Designing a nanobody against a DUF433 domain-containing protein

The target, a DUF433 domain-containing protein from Thermoproteota: MPVVKTPGVLGGSARIEGTRIAVWMIVSLIRSGWTVEQILEEYPGLTREQVEEALAYYEEHRDEVDGEIERADELWEIGKRHSEADLRAREAEEALRRALREAG

The starting nanobody, numbered sequentially along its chain: DVQLVESGGGLVQPGGSLRLSCAYSGSYYYIFLADWYRQAPGKERELVAGIDSIIDDYADSTNYADSVKGRFTISRDSAKNTVYLQMNSLKPEDTAVYYCNALGGGRDSISPYWGQGTQVTVSS

Modelled complex:
């Protein structure tokens, strides 16, 4: 089962053909402490051969995949800042509503 | 920990429409993808539609199984933390439990998440 890239699918990331599972996702799961068996149990349509092919691709394209993991970390940080700003806005709105109720 | 809750399933006649929702909540800051799968009795769970998730939403990349192209539309509303599957022109073959799946987290805690599923039944 080959690893393929398709414009418009997962940003063009190398992925397991026939799935929406990118090589960088497999690598990130393993770095996070997942075993291949746990990945296979989580995604019943995957085979061990497919996961092993993704890992073999990583061994030959480390800079590409590591760069994708770094981008994912950056997106996580952006999402954290966005989520924290949204929480502060909701807290300010609730505080204003509370003040208006107490004044009335 | 991320929680996914599907809703919007039900019984519908052939040719009808349903909109499924997948609301995500919990300890996460980014959802890298959100996908809908389905599983009919006695069959393997199969991908139906997927959407790549980006915080700054200029254009979502969407993908569909051939069997649903032109009939189903996946979309998201980031302000509501929800992914939708609009299902039109439903056929008896679309009868299944529909599951949403997401990949979320970051540097040290990326993980896949699944909802518990919502039943869609298409029959006369």

All structures and binding effects described here are computed, not measured.

1. What do I55V and P112R do, given that binder Ile55 has no steady contact and Pro112 packs on target Trp34, Glu42 and Tyr43? Computed binding goes down sharply. Arg112 only grazes the target, the pose shifts, and binder Ile110 leaves target Trp24 and Ser28. A long, charged side chain probably suits this largely aromatic patch poorly.

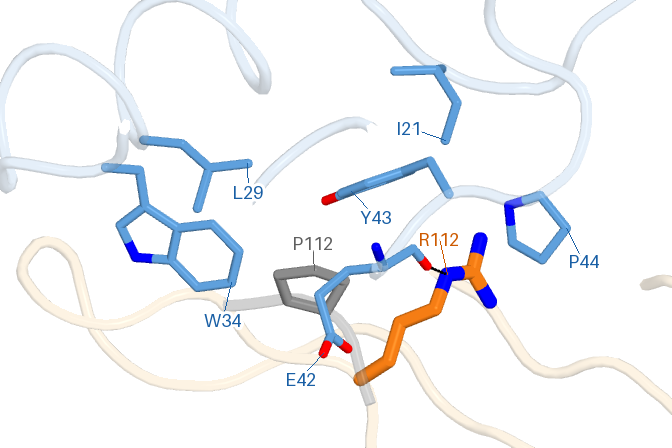
P112R near target Trp34, Glu42 and Tyr43, with the old side chain gray, the new one orange and target residues blue. Throughout, dashed lines are the polar contacts of just the one model drawn; the discussion ignores those that don't recur across predictions.

2. Binder Asp35 forms a salt bridge with target Arg20, Ile51 hydrogen-bonds to it through the backbone, and Arg107 has no steady contact. How do D35S, I51G and R107H fare? They bring a large predicted loss. No reliable pose emerges, so any explanation is tentative, but serine cannot replace the charge that paired with the target's arginine.

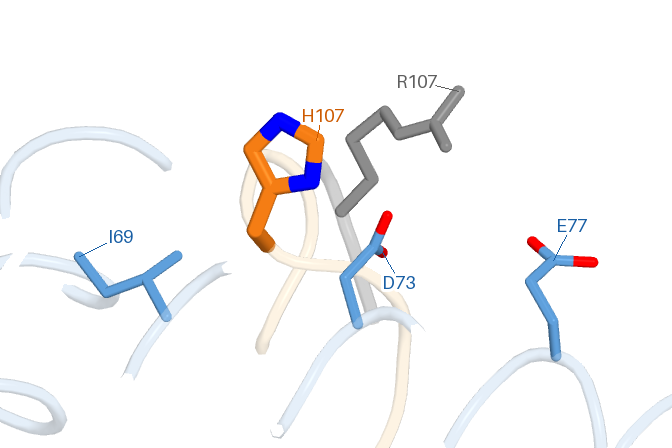
R107H near target Ile69, Asp73 and Glu77.

3. Binder Tyr29 lies against target Trp76, Gly79, Lys80 and Ser83, Tyr30 against Leu75, and Ile110 against Trp24 and Ser28, while Ser111 brushes Leu29 and Trp34. What follows from Y29F, Y30I, I110F and S111G? Predicted affinity decreases. Binder Ile30 and Phe110 gain contacts, but the pose shifts and Phe29 barely reaches target Trp76. Losing the tyrosine's hold on that helix may outweigh the new packing.

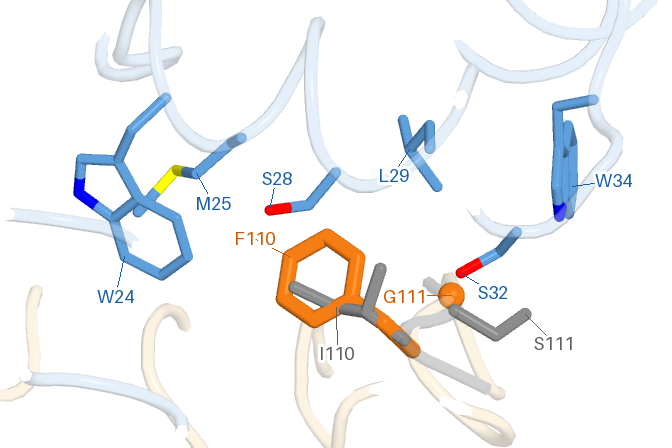
I110F and S111G near target Trp24, Met25, Ser28 and Leu29.

4. Binder Asp52 pairs with target Arg20 and hydrogen-bonds to the backbone of Leu10 and Gly11; Ile55 has no steady partner, and Leu103 packs on target Met25. How do D52F, I55Y and L103V compare with the baseline? They come out behind in the prediction. Phe52 packs on target Leu10 and Gly11 without the polar bonds, and the shorter Val103 loses target Met25. Tyr55 reaches target Arg71, apparently too little compensation.

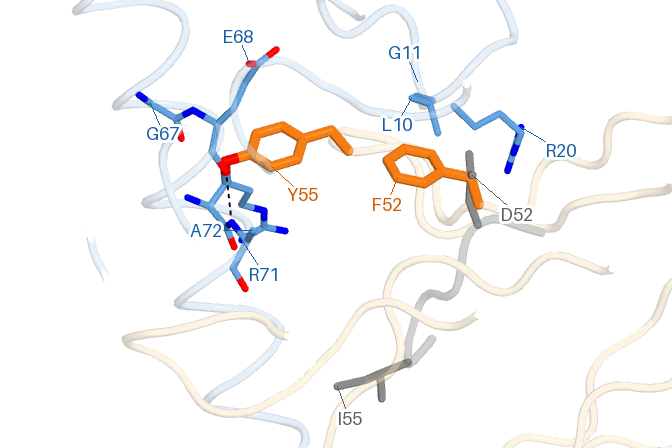
D52F and I55Y near target Leu10, Gly11, Arg20 and Arg71.

5. What happens with G50V and S111N, where binder Gly50 just touches target Arg20 and Ser111 skims Leu29 and Trp34? The pair is computed to be strongly unfavorable. The complex cannot be modelled with confidence, so contacts offer no explanation. A branched side chain at binder position 50 might disturb the arrangement around the target's arginine.

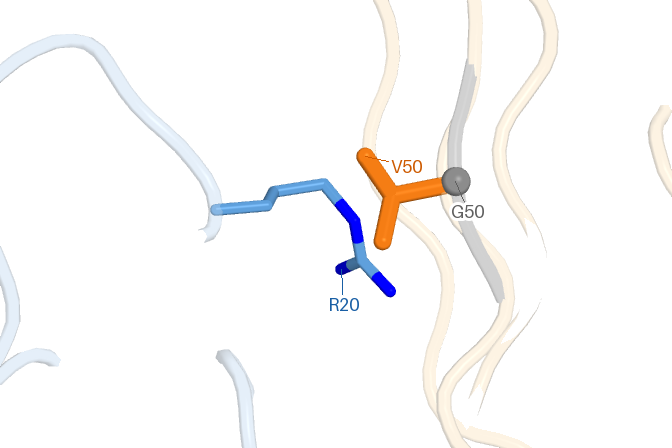
G50V near target Arg20, with the variant laid onto the earlier design's pose.

6. Binder Tyr30 contacts target Leu75, Asp52 pairs with Arg20, Leu103 rests on Met25, and Gly105 grazes Trp76. Where do Y30F, D52F, L103K and G105E lead? The result is a large predicted loss, with no dependable pose. Removing the salt bridge and placing lysine against the target's methionine are both plausible costs, but they cannot be separated here.

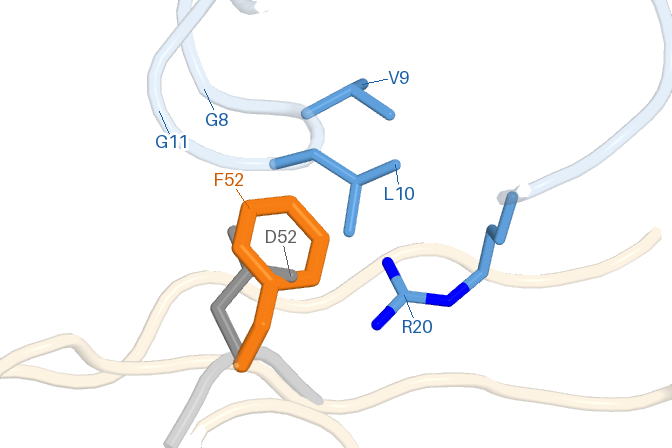
D52F near target Leu10, Gly11 and Arg20, with the variant laid onto the earlier design's pose.

7. What about Y30L and I51G, given binder Tyr30's contact with target Leu75 and Ile51's backbone hydrogen bond to target Arg20? Computed binding goes down. Leu30 finds no steady partner, Gly51 loses the hydrogen bond, and neighboring Asp52 loses its salt bridge. Glycine still has the backbone atoms for that bond, so its flexibility may be loosening the binder's CDR2 loop.

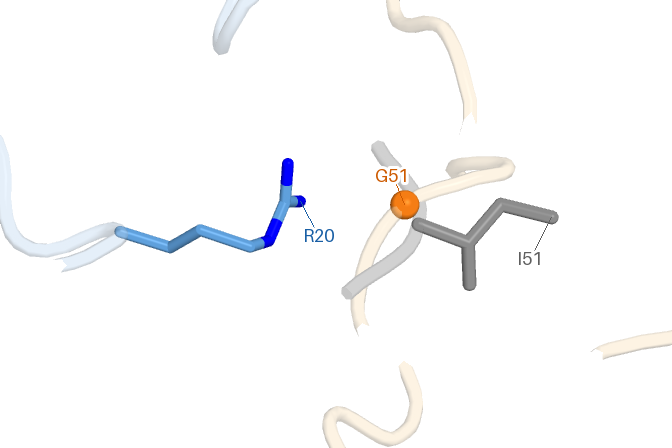
I51G beside target Arg20.

8. Binder Arg107 has no steady contact, and Ile110 packs on target Trp24 and Ser28. How do R107I and I110M fare? Predicted affinity increases, and this becomes the baseline. Ile107 packs on target Arg31, Ile69 and Asp73, with a backbone hydrogen bond to Asp73. Met110 adds target Leu29 and backbone hydrogen bonds to Ser32 and Trp34. Both nonpolar side chains probably help CDR3 settle against the target's helices.

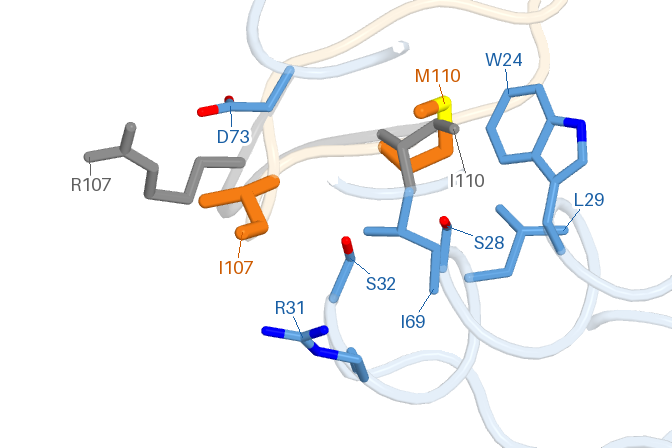
R107I and I110M near target Trp24, Ser28, Leu29, Arg31, Ile69 and Asp73.

9. Binder Ser53 has no steady partner, Leu103 now packs on target Met25 and Leu29, and Pro112 on Trp34, Glu42 and Tyr43. What comes of S53I, L103F and P112V? They give a predicted gain and are carried forward. Phe103 adds target Trp24 and Val112 adds target Leu29, while Ile53 remains unengaged. Binder Gly106 gains a backbone hydrogen bond to target Trp76, though Ile107 leaves Asp73. Fuller coverage of the hydrophobic surface is the likely benefit.

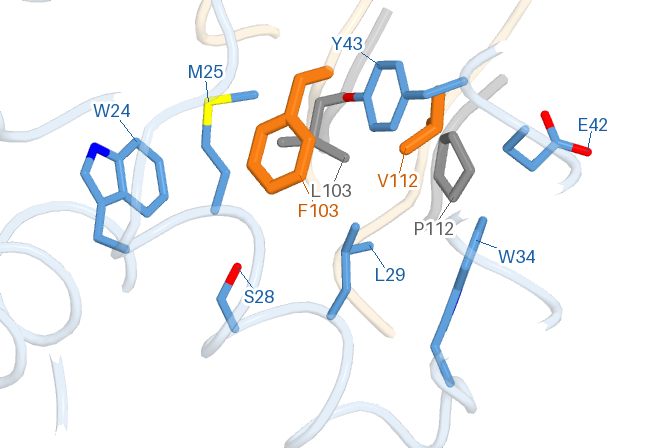
L103F and P112V near target Trp24, Met25, Leu29, Trp34 and Tyr43.

10. What is the effect of G50Y and D52Y, where binder Gly50 brushes target Arg20 and Asp52 bonds with Arg20 and the Leu10 backbone? The change is computed to be unfavorable. Tyr50 packs on target Arg20, and Tyr52 packs on Leu10 and hydrogen-bonds to Trp24. However, Asp52's salt bridge and binder Ile51's backbone bond disappear, suggesting that aromatic packing is a poor trade for them.

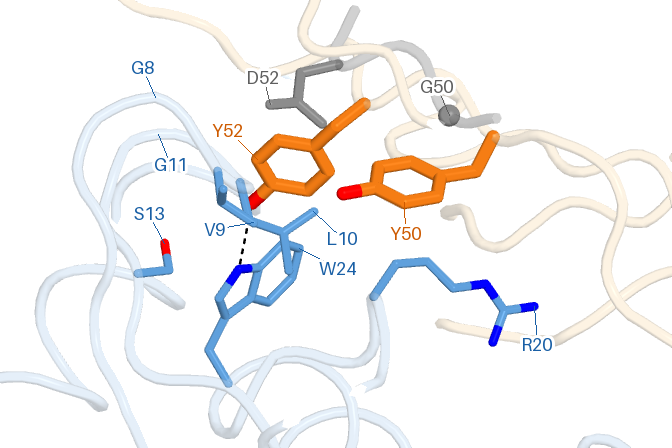
G50Y and D52Y near target Leu10, Arg20 and Trp24.

11. Binder Tyr30 packs on target Leu75 and Trp76, Leu33 on Met25, Gly106 hydrogen-bonds to Trp76, and Ser109 skims Ser32 and Trp76. How do Y30H, L33D, G106F and S109P turn out? Predicted affinity decreases steeply. His30 and Phe106 keep the old contacts, Pro109 packs on target Ser32, and Asp33 trades target Met25 for Leu10 and a salt bridge with Arg20. The contacts hardly explain so large a drop, though burying another charge could be costly.

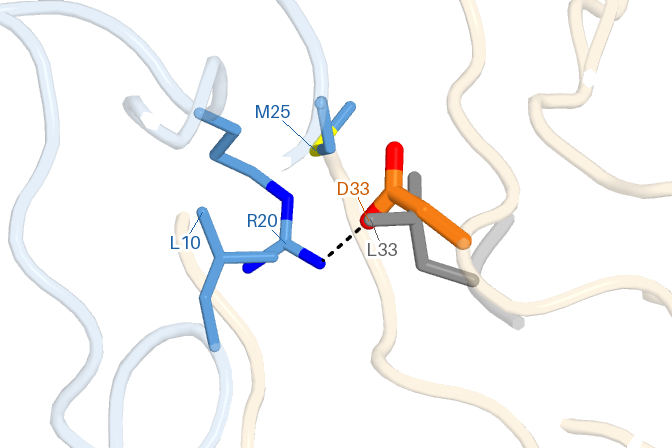
L33D near target Leu10, Arg20 and Met25.

12. Binder Tyr28 grazes target Ser83, Tyr30 packs on Leu75 and Trp76, Met110 contacts Ser28, Ser32 and Trp76, and Ser111 brushes Leu29 and Trp34. What do Y28F, Y30I, M110F and S111G do? Computed binding goes up, making this the baseline. Phe110 spans target Trp24, Ser28, Ala72, Asp73 and Trp76, plausibly wedging between helices. Ile30 and Gly111 preserve the old contacts, and Phe28 has no steady partner. Round 3 introduced the same Ile30, Phe110 and Gly111, which casts suspicion on its Y29F, although the baseline also differed.

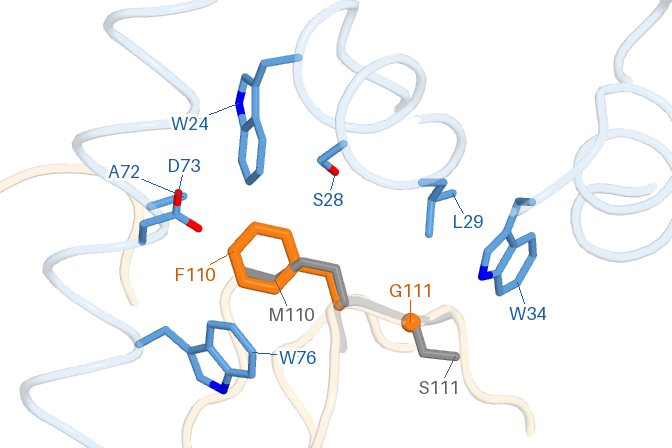
M110F and S111G near target Trp24, Ser28, Ala72, Asp73 and Trp76.

13. Binder Ile55 now packs on target Leu10, and Asp56 just reaches Gly11. How do I55L and D56N compare? Computed binding is essentially unchanged, and the baseline stays. Leu55 and Asn56 make the same contacts as before, so this edge of the interface seems to tolerate conservative substitutions.

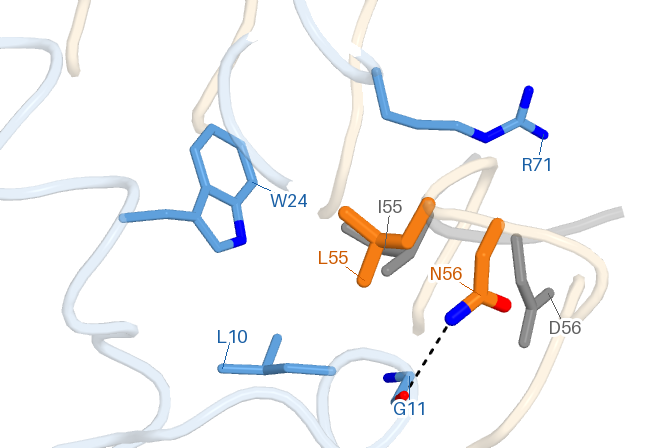
I55L and D56N near target Leu10 and Gly11.

14. What follows from D35H, G105Y and D108P, given that binder Asp35 pairs with target Arg20 while Gly105 and Asp108 skim Trp76? The variant comes out far behind in the prediction. Tyr105 packs on target Asp73 and Trp76 and hydrogen-bonds to Asp73, while Pro108 has no steady contact. His35 loses the salt bridge, and binder Leu47 and Ile51 also release target Arg20. Disruption around that arginine probably dominates.

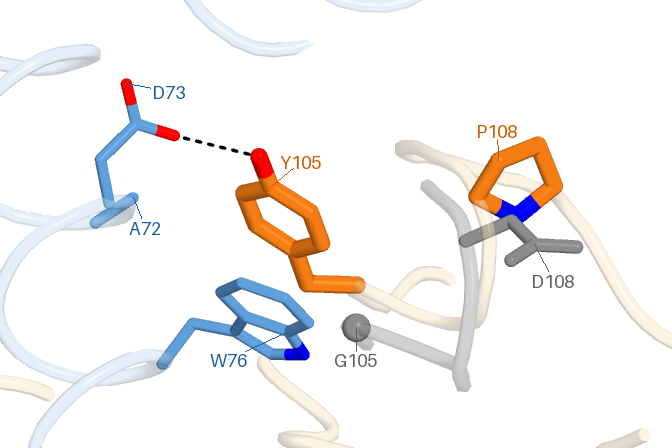
G105Y and D108P near target Ala72, Asp73 and Trp76.

15. Binder Leu33 packs on target Met25, Asp52 bonds with Leu10 and Arg20, and Phe103 covers Trp24, Met25 and Leu29. Where do L33N, D52E and F103V lead? Computed binding goes down a long way. Asn33 and Val103 barely meet the target, probably leaving its hydrophobic patch poorly covered. Glu52 bonds to the target's backbone but forms no salt bridge, suggesting that length matters as well as charge.

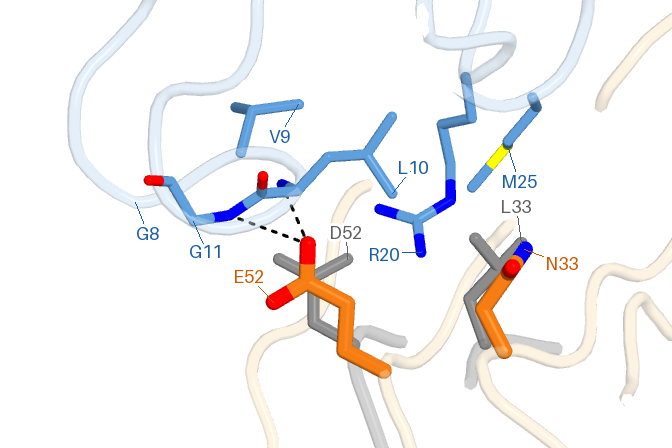
L33N and D52E near target Leu10, Gly11, Arg20 and Met25.

16. Binder Phe32 packs on target Trp24, Ala72 and Leu75, and Gly106 hydrogen-bonds to Trp76 through its backbone. What do F32V and G106V bring? They produce a predicted loss. Val32 keeps only target Trp24, probably being too short to bridge the helices. Val106 loses the hydrogen bond, though bulk alone is an unlikely cause, since Phe106 retained it in round 11.

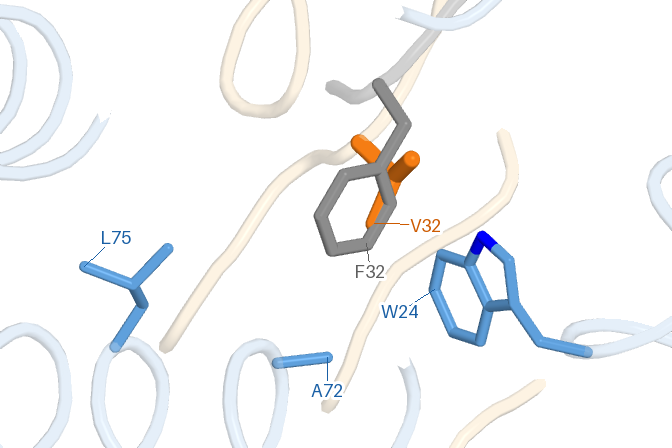
F32V near target Trp24, Ala72 and Leu75.

17. Binder Asp52 pairs with target Arg20, Asp57 has no steady contact, Phe103 packs on target Trp24, Met25 and Leu29, and Asp108 grazes Trp76. How do D52S, D57S, F103W and D108G fare? Predicted affinity decreases sharply. The pose shifts, Ser52 loses the polar bonds, and Trp103 leaves target Trp24 while reaching Ile21 and Tyr43. Gly108 gains a backbone bond to target Ser32, but the missing salt bridge and a possibly oversized ring seem to count for more.

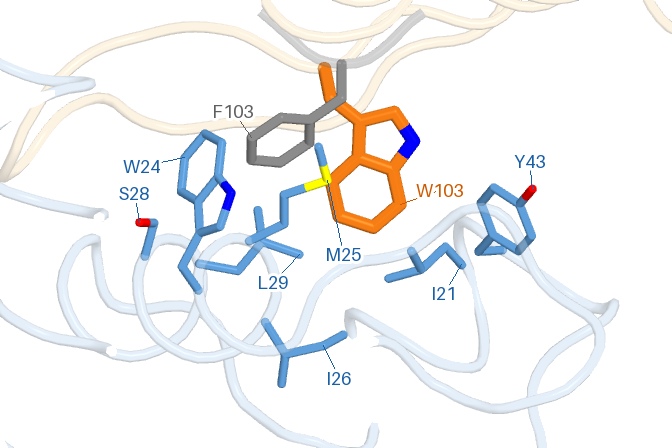
F103W near target Ile21, Trp24, Met25, Leu29 and Tyr43.

18. Binder Tyr29 lies along target Trp76, Gly79, Lys80 and Ser83, Phe32 packs on Trp24, Ala72 and Leu75, Gly106 bonds to Trp76, and Asp57 has no steady partner. What happens with Y29F, F32L, D57T and G106L? The set is computed to be strongly unfavorable. Phe29 disengages, Leu32 and Leu106 make only glancing contact, and Thr57 stays free. As in round 3, phenylalanine fails to reproduce Tyr29's packing, hinting that the hydroxyl helps position the ring.

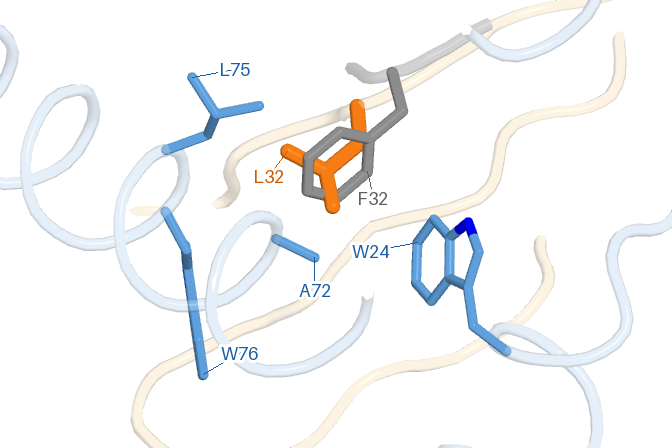
F32L near target Trp24, Ala72, Leu75 and Trp76.

The best design is the one from round 12, with a confidently modelled interface and far stronger predicted binding than the start. It carries Y28F, Y30I, S53I, L103F, R107I, I110F, S111G and P112V.

Its sequence: DVQLVESGGGLVQPGGSLRLSCAYSGSFYIIFLADWYRQAPGKERELVAGIDIIIDDYADSTNYADSVKGRFTISRDSAKNTVYLQMNSLKPEDTAVYYCNAFGGGIDSFGVYWGQGTQVTVSS

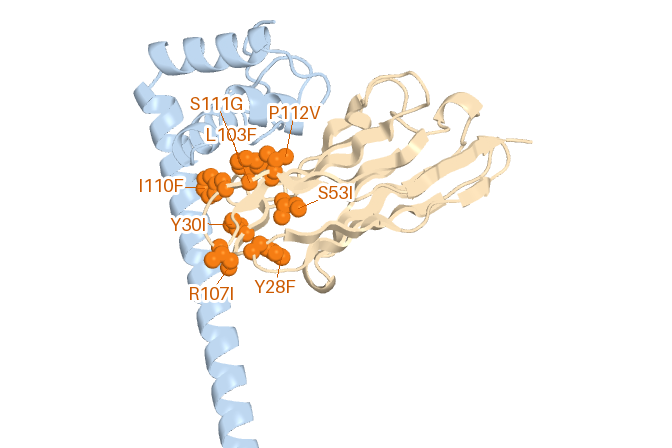
The whole final complex, with the target pale blue, the binder pale orange and side chains that differ from the start as orange spheres.

Because substitutions always came in groups, preferences at single positions remain inferences. Around target Arg20, the predictions favor keeping binder Asp35 and Asp52 for salt bridges, with Gly50 and Ile51 preserving the local backbone. Every variant that replaced either aspartate fell behind in the prediction, even with glutamate at 52.

On the hydrophobic surface around target Trp24, Met25, Leu29, Leu75 and Trp76, the predictions favor phenylalanine at binder positions 32, 103 and 110, supported by Leu33 and Ile30. Binder Tyr29 holds the helix from target Trp76 to Ser83, and Gly106 supplies a backbone hydrogen bond. Near target Trp34, Glu42 and Tyr43, a compact nonpolar residue such as valine suits binder position 112, beside framework Trp114.

The predictions disfavor charged or polar residues at binder positions 33, 103 and 112, smaller side chains at 32 or 103, tryptophan at 103, and phenylalanine at 29. New contacts elsewhere did not make up for a disrupted network around target Arg20.